# Side-chain swaps in a minibinder against DinB

The target was the damage-inducible protein DinB from Bacillaceae: MESRMIRALFEYNWKIREKWFAWCRQIPEEALLKERKGGYKGFLQTLFHIVDVEQRWLSGLLNNEVIKYNFADFDSLEAIIKFSRETQKCFITFFNNYTQERGTQILNAVNKNGENVAYLYIEILLHLAVHESHHVGQMSVWAREIGKEPVTANLIGLNVFNNEDWKY

The starting design was a minibinder of 66 residues: MTFEEILALYSSDKARNLLLRAARHPDFTAVMKRGEHGIPFAEARYEKDGKPRSLEVFKNGVDEDQ

Computed backbone of the complex, before any changes:
Amino acid sequence: MESRMIRALFEYNWKIREKWFAWCRQIPEEALLKERKGGYKGFLQTLFHIVDVEQRWLSGLLNNEVIKYNFADFDSLEAIIKFSRETQKCFITFFNNYTQERGTQILNAVNKNGENVAYLYIEILLHLAVHESHHVGQMSVWAREIGKEPVTANLIGLNVFNNEDWKY
Amino acid sequence: MTFEEILALYSSDKARNLLLRAARHPDFTAVMKRGEHGIPFAEARYEKDGKPRSLEVFKNGVDEDQ
Repeated sequence: MESRMIRALFEYNWKIREKWFAWCRQIPEEALLKERKGGYKGFLQTLFHIVDVEQRWLSGLLNNEVIKYNFADFDSLEAIIKFSRETQKCFITFFNNYTQERGTQILNAVNKNGENVAYLYIEILLHLAVHESHHVGQMSVWAREIGKEPVTANLIGLNVFNNEDWKY
Repeated sequence: MTFEEILALYSSDKARNLLLRAARHPDFTAVMKRGEHGIPFAEARYEKDGKPRSLEVFKNGVDEDQ
């Protein structure tokens, strides 16, 4: 039950993210890079941030060293799409071995303030789901400001429980 | 620290391969640094396609960016 619900949230985010990639292809790259008020200050900057945060937390869940990439090195939509799909493959592998017991495991780490922190694996996974949706909301605002219809926020109708790649 | 000494601090294939690929580019440097609150990381800088590039590799840190 827990595994299926968490996977559905990630499936929702990845489906919406792919729709935002398609949406971005219809927008001049200059406008995608333009600095805007709020959040991570632009469409590509925000999409990069979402994926980079996702891969950094996954590295923690896998007990690997954490790489922080620089947006300046991901200055095109296609570079971000490739980054997103590579990270998604790693998450699918992680979820195929995920159990409710594994969700109760604790990541012990040091945060950017030098503090010892302890987070449940399930808490990290929920954070990633919520974190992306928060940032996507800002992109919807910018889309409207430039006279474009944003991608839907609806989870309903995306068939998020119907992914054959997941092992339930 | 030499690059070899820095590289020896990292064990994951992902981190090591990224550092090794960066080292094949012009103007490569690598240094160990500490972040604002003392978290150690390797900073690699290099040139690719005429542009400066960089990456940061953390040993055991998390970044709680929002």

The site centred on a DinB strand running from Glu65 to Lys68. The binder's third strand paired with it through backbone hydrogen bonds, while binder side chains gathered around the target's acidic Glu65 and hydrophobic Ile67. The binder's acidic tail reached a second region, around target Val110 and Lys112.

All structures and outcomes described here were computed, and none was measured. Each trial made one swap in the template, meaning the best design up to that point.

## 1. Arg53 to Pro

The Arg53 to Pro variant looked like a step backward in predicted binding. Arg53, on the binder's third strand, had lain against target Asp73 and formed a salt bridge with it. The variant could not be placed reliably on the target. Proline has neither a charge nor a backbone NH, so the lost ion pair, a distorted strand or both may have been responsible.

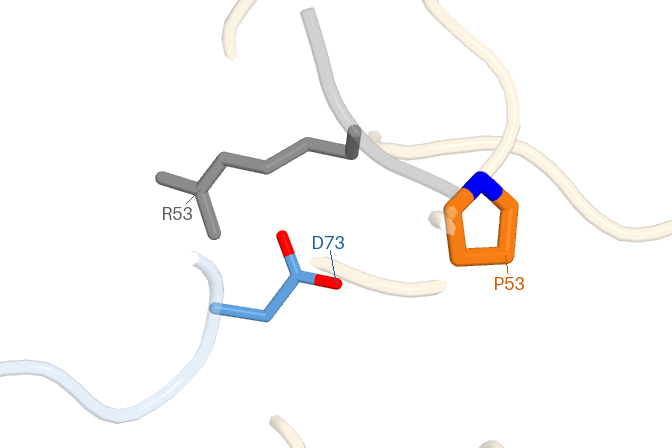
Binder Arg53 to Pro beside target Asp73, with the old side chain in gray, the new one in orange and the target in blue. In every panel, a dashed line is a polar contact in that particular model; the text follows the consensus of the predictions, so the two can differ.

## 2. Ser54 to Gln

With Ser54 to Gln in the binder, predicted binding held steady. The serine, also on the third strand, had made a hydrogen bond to target Asn70, whereas the longer glutamine only grazed target Asn70 and Asp73. That bond apparently contributed little, and the template kept its serine.

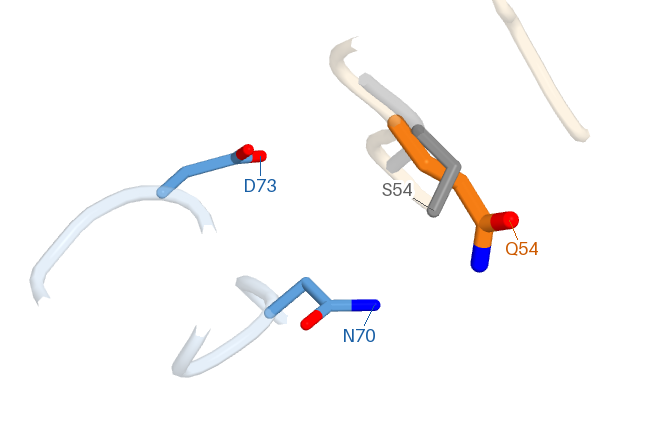
Binder Ser54 to Gln, shown with target Asn70 and Asp73.

## 3. Lys59 to Arg

When Lys59 was changed to Arg, the binder was predicted to bind less well. From the third strand, lysine had formed a salt bridge with target Glu65, and the arginine variant gave no trustworthy arrangement of the complex. Since the charge was preserved, the size or shape of the side chain probably mattered too.

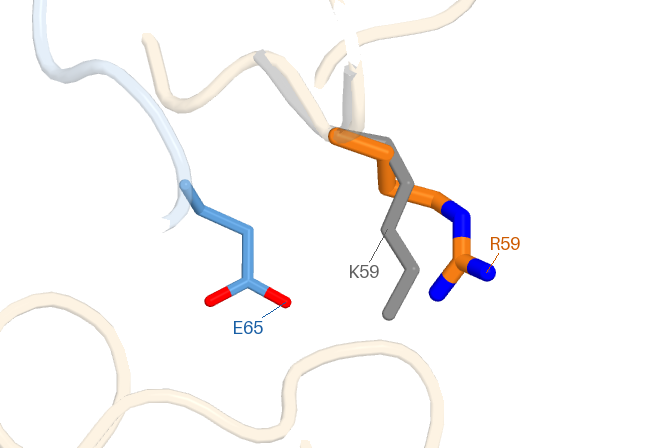
Binder Lys59 to Arg next to target Glu65.

## 4. Ala15 to Asn

Ala15 to Asn came out as a setback for modelled binding. Ala15, in the binder's second helix, had made only light contact with target Glu65 and Ile67. With asparagine, the binder's position became uncertain. A larger, polar group may have been hard to accommodate beside the target isoleucine, and asparagine also suits a helix less well than alanine.

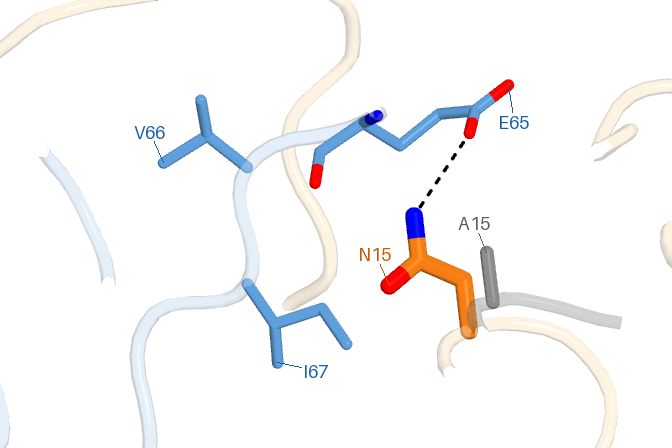
Binder Ala15 to Asn, with target Glu65, Val66 and Ile67.

## 5. His37 to Leu

For His37 to Leu, the computed verdict was weaker binding. His37, in a binder loop, had rested against target Lys112 and Asn113. These polar neighbours plausibly suited an imidazole ring better than a hydrocarbon, although the variant's placement was too doubtful to show what leucine did.

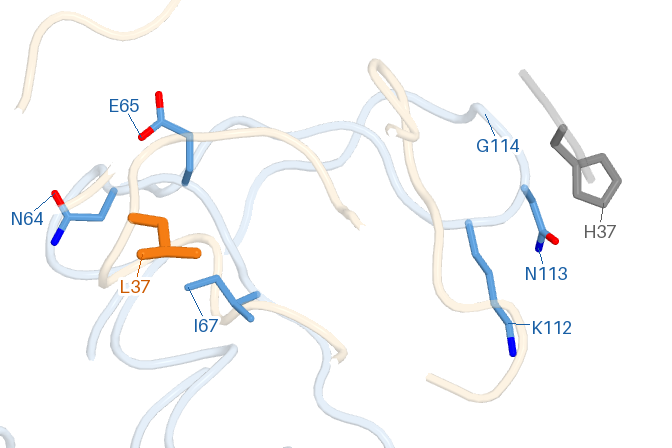
Binder His37 to Leu, overlaid on the template's pose, with target residues including Lys112, Asn113 and Gly114.

## 6. Asp65 to Ser

With Asp65 changed to Ser, the binder was expected to bind about equally well. This tail aspartate had formed salt bridges with target Arg56, Lys68 and Lys112. Serine instead touched target Val53 and made a hydrogen bond to target His127. The new contacts may have offset the loss, or the ion pairs may have been worth little in water. The swap was not kept.

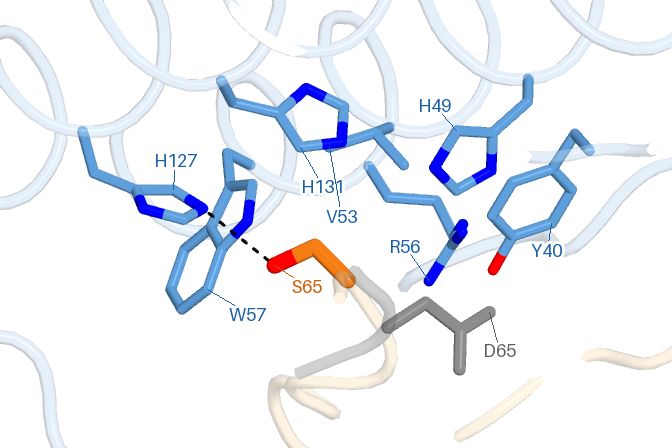
Binder Asp65 to Ser among target residues including Val53, Arg56 and His127.

## 7. Lys59 to Pro

The Lys59 to Pro variant looked worse than the template in the prediction. Proline could not supply the salt bridge to target Glu65, and no dependable bound structure emerged. It may also have disturbed the strand pairing at neighbouring binder Phe58. Together with the arginine result, this suggested a preference for lysine itself.

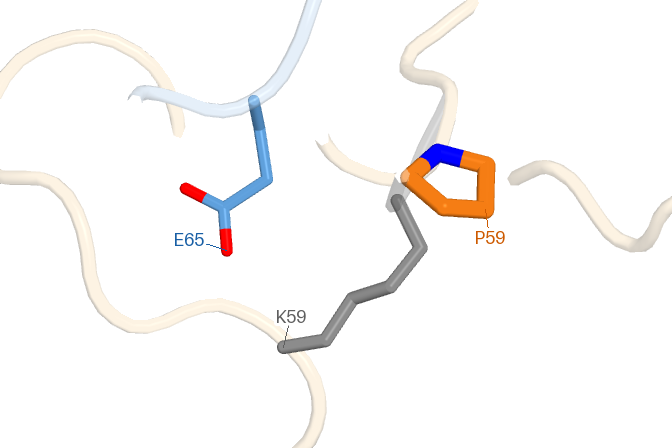
Binder Lys59 to Pro beside target Glu65.

## 8. Asp65 to Ile

The verdict on Asp65 to Ile was little change in predicted binding. Isoleucine exchanged the aspartate's salt bridges for packing against target His127 and His131. Elsewhere, binder Lys51 lost its salt bridge to target Asp75, and binder Val62 lost its backbone bond to target Val110 and its contact with target Asn111. Charged, small polar and hydrophobic residues had now fared alike here, suggesting an adaptable tail. The starting design remained the template.

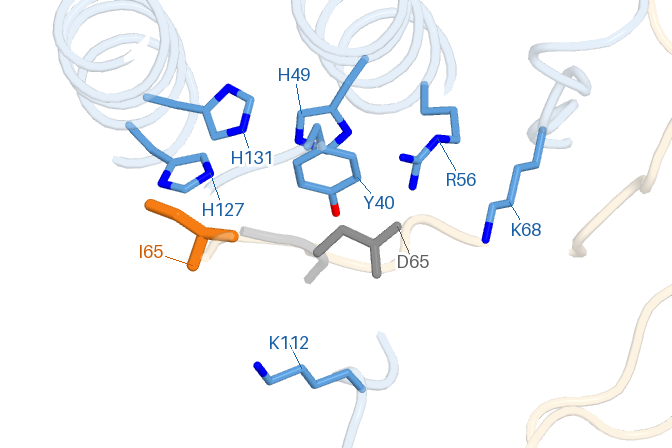
Binder Asp65 to Ile, with target residues including Arg56, Lys68, Lys112, His127 and His131.

## 9. Leu18 to Ala

Once Leu18 was changed to Ala, the binder was predicted to bind far better. From the second helix, leucine had packed against target Ile67 and Tyr69, while alanine scarcely reached Ile67. Reduced contact did not by itself explain the gain. One possibility was that leucine had crowded the patch and a methyl group let the surfaces settle together. This variant became the template.

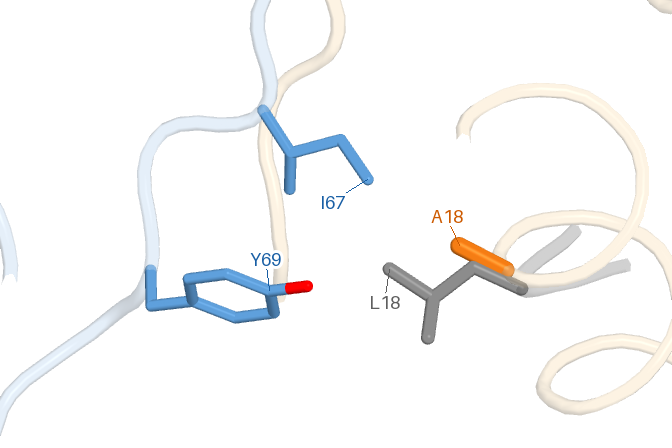
Binder Leu18 to Ala facing target Ile67 and Tyr69.

## 10. Ile39 to Met

Ile39 to Met looked like a wash for modelled binding. In the new template, Ile39 on the binder's second strand lay against target Val110, Asn111 and Lys112, whereas methionine only brushed the first two. Binder Glu64 gained a hydrogen bond to target Asn111, but binder His37 lost contact with target Lys112, and binder Asp65 lost its salt bridge to target Lys68. These shifts may have cancelled out, and isoleucine stayed.

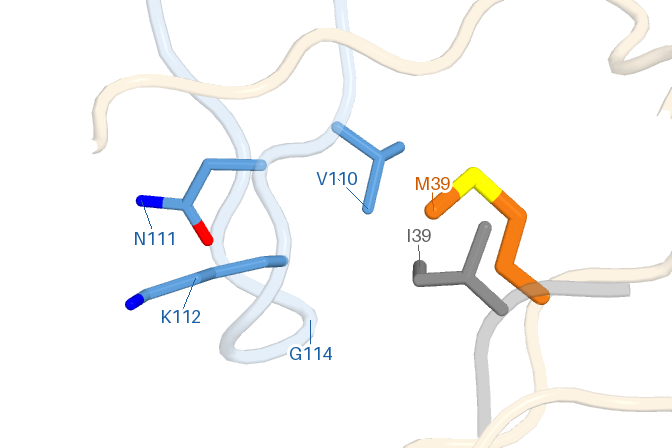
Binder Ile39 to Met, shown with target Val110, Asn111, Lys112 and Gly114.

## 11. Gly61 to Tyr

With Gly61 to Tyr in the binder, predicted binding improved greatly. Glycine, in the loop after the third strand, had hardly met target Val66 and Val110. Tyrosine packed against target Asn111 and Lys112, and the broad face that a ring offers to an amide and a lysine's carbon chain was a likely source of the gain.

Other contacts shifted as well. Binder Ser12 now packed against target Asn63 and Glu65, and binder Arg53 made a hydrogen bond to the backbone of target Asp73. Target Lys112 lost its contact with binder His37 and a backbone bond with binder Val62, and the salt bridge from binder Asp63 to target Arg56 disappeared. Tyr61 joined Ala18 in the template.

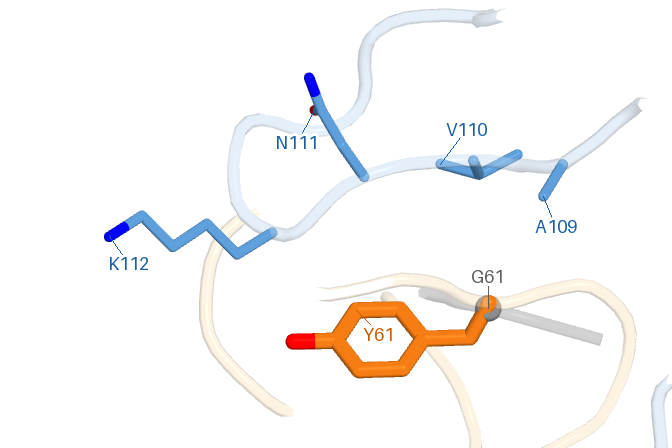
Binder Gly61 to Tyr alongside target Ala109, Val110, Asn111 and Lys112.

## 12. Ser12 to Asn

When Ser12 was changed to Asn, the binder was expected to bind more weakly. This loop serine had made hydrogen bonds to target Glu65 through both backbone and side chain. Asparagine kept the backbone bond and the packing against target Asn63 and Glu65, but its side chain bonded to Asn63 instead. A hydroxyl paired with a charged carboxylate was probably worth more than a bond to a neutral partner, and serine was retained.

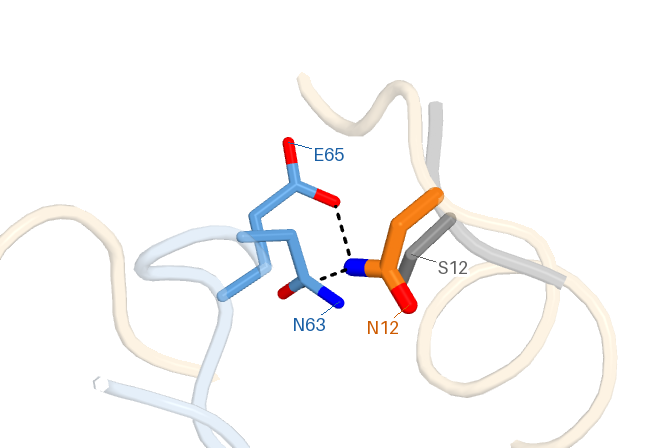
Binder Ser12 to Asn with target Asn63 and Glu65.

## 13. Leu9 to Arg

The Leu9 to Arg variant appeared level with the template in computed binding. At this position in the binder's first helix, both residues only skimmed target Glu65. The added positive charge formed no salt bridge, which may explain why it brought no benefit, and the template was unchanged.

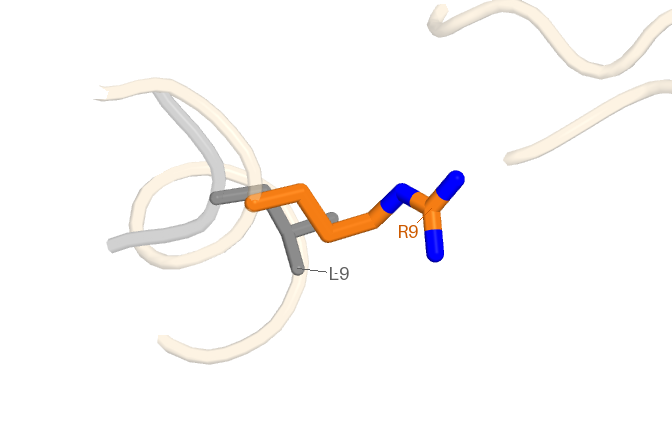
Binder Leu9 to Arg, with no target residue near enough to be drawn.

## 14. Ser11 to Lys

For Ser11 to Lys, the modelled verdict was steady binding. This binder loop position kept its backbone hydrogen bond to target Glu65 and lost the one from its side chain. The hydroxyl therefore seemed more dispensable than that of binder Ser12. The swap was not carried forward.

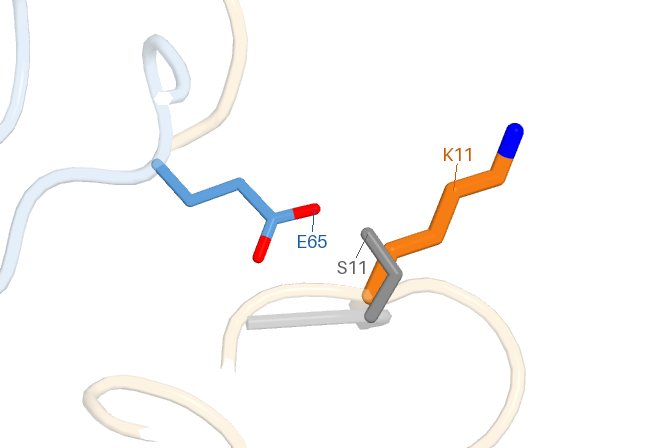
Binder Ser11 to Lys near target Glu65.

## 15. Pro52 to Val

With Pro52 changed to Val, the binder was predicted to bind about as well as before. Both residues, on the third strand, made only glancing contact with target Asp73. The position seemed too peripheral for the swap to matter, and proline stayed.

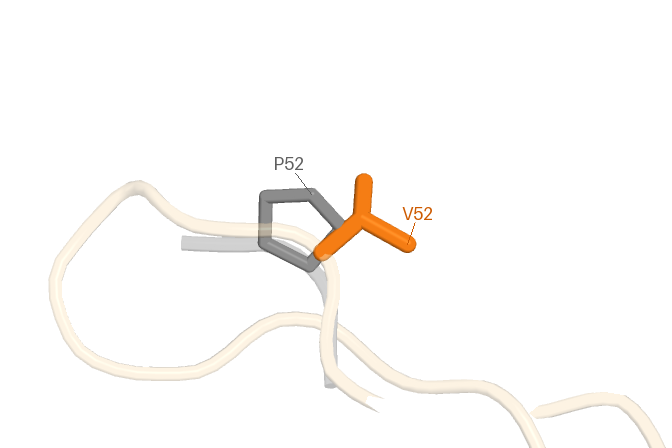
Binder Pro52 to Val, with no target residue within drawing distance.

## 16. Leu55 to Phe

Leu55 to Phe looked like an improvement in predicted binding. From the binder's third strand, both side chains packed against target Ile67 and Tyr69, and the aromatic ring may have covered that hydrophobic patch more fully. The backbone of binder Gln66 also gained hydrogen bonds to target His49 and His135, so the benefit need not have been wholly local. The swap was kept.

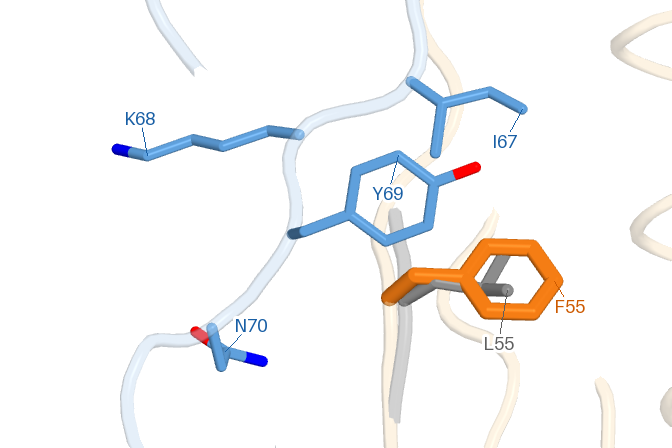
Binder Leu55 to Phe, with target Ile67, Lys68, Tyr69 and Asn70.

## What DinB asked of a binder

The best design combined Leu18 to Ala, Gly61 to Tyr and Leu55 to Phe, and was predicted to bind far better than the start: MTFEEILALYSSDKARNALLRAARHPDFTAVMKRGEHGIPFAEARYEKDGKPRSFEVFKNYVDEDQ

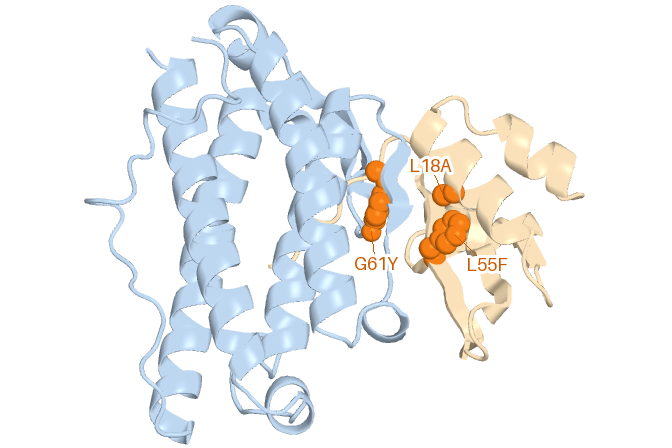
The whole final complex, with the target in pale blue, the binder in pale orange and the side chains that differ from the start as orange spheres.

The predictions favored a binder whose Glu56 and Phe58 paired, backbone to backbone, with target Lys68 and Val66. Over target Ile67 and Tyr69, they preferred an aromatic ring at binder position 55 and a small side chain at 18. In the second region, they favored binder Tyr61 against target Asn111 and Lys112, with binder Val62 resting on target Trp57 and Ala109. Target Glu65 was best served by the hydroxyl of binder Ser12 and the amine of binder Lys59.

The binder substitutions to avoid, by the same predictions, were proline at 53 or 59, arginine at 59, asparagine at 12 or 15, and leucine at 37. Binder positions 9, 11, 39, 52, 54 and 65 tolerated the swaps tried but gained nothing from them.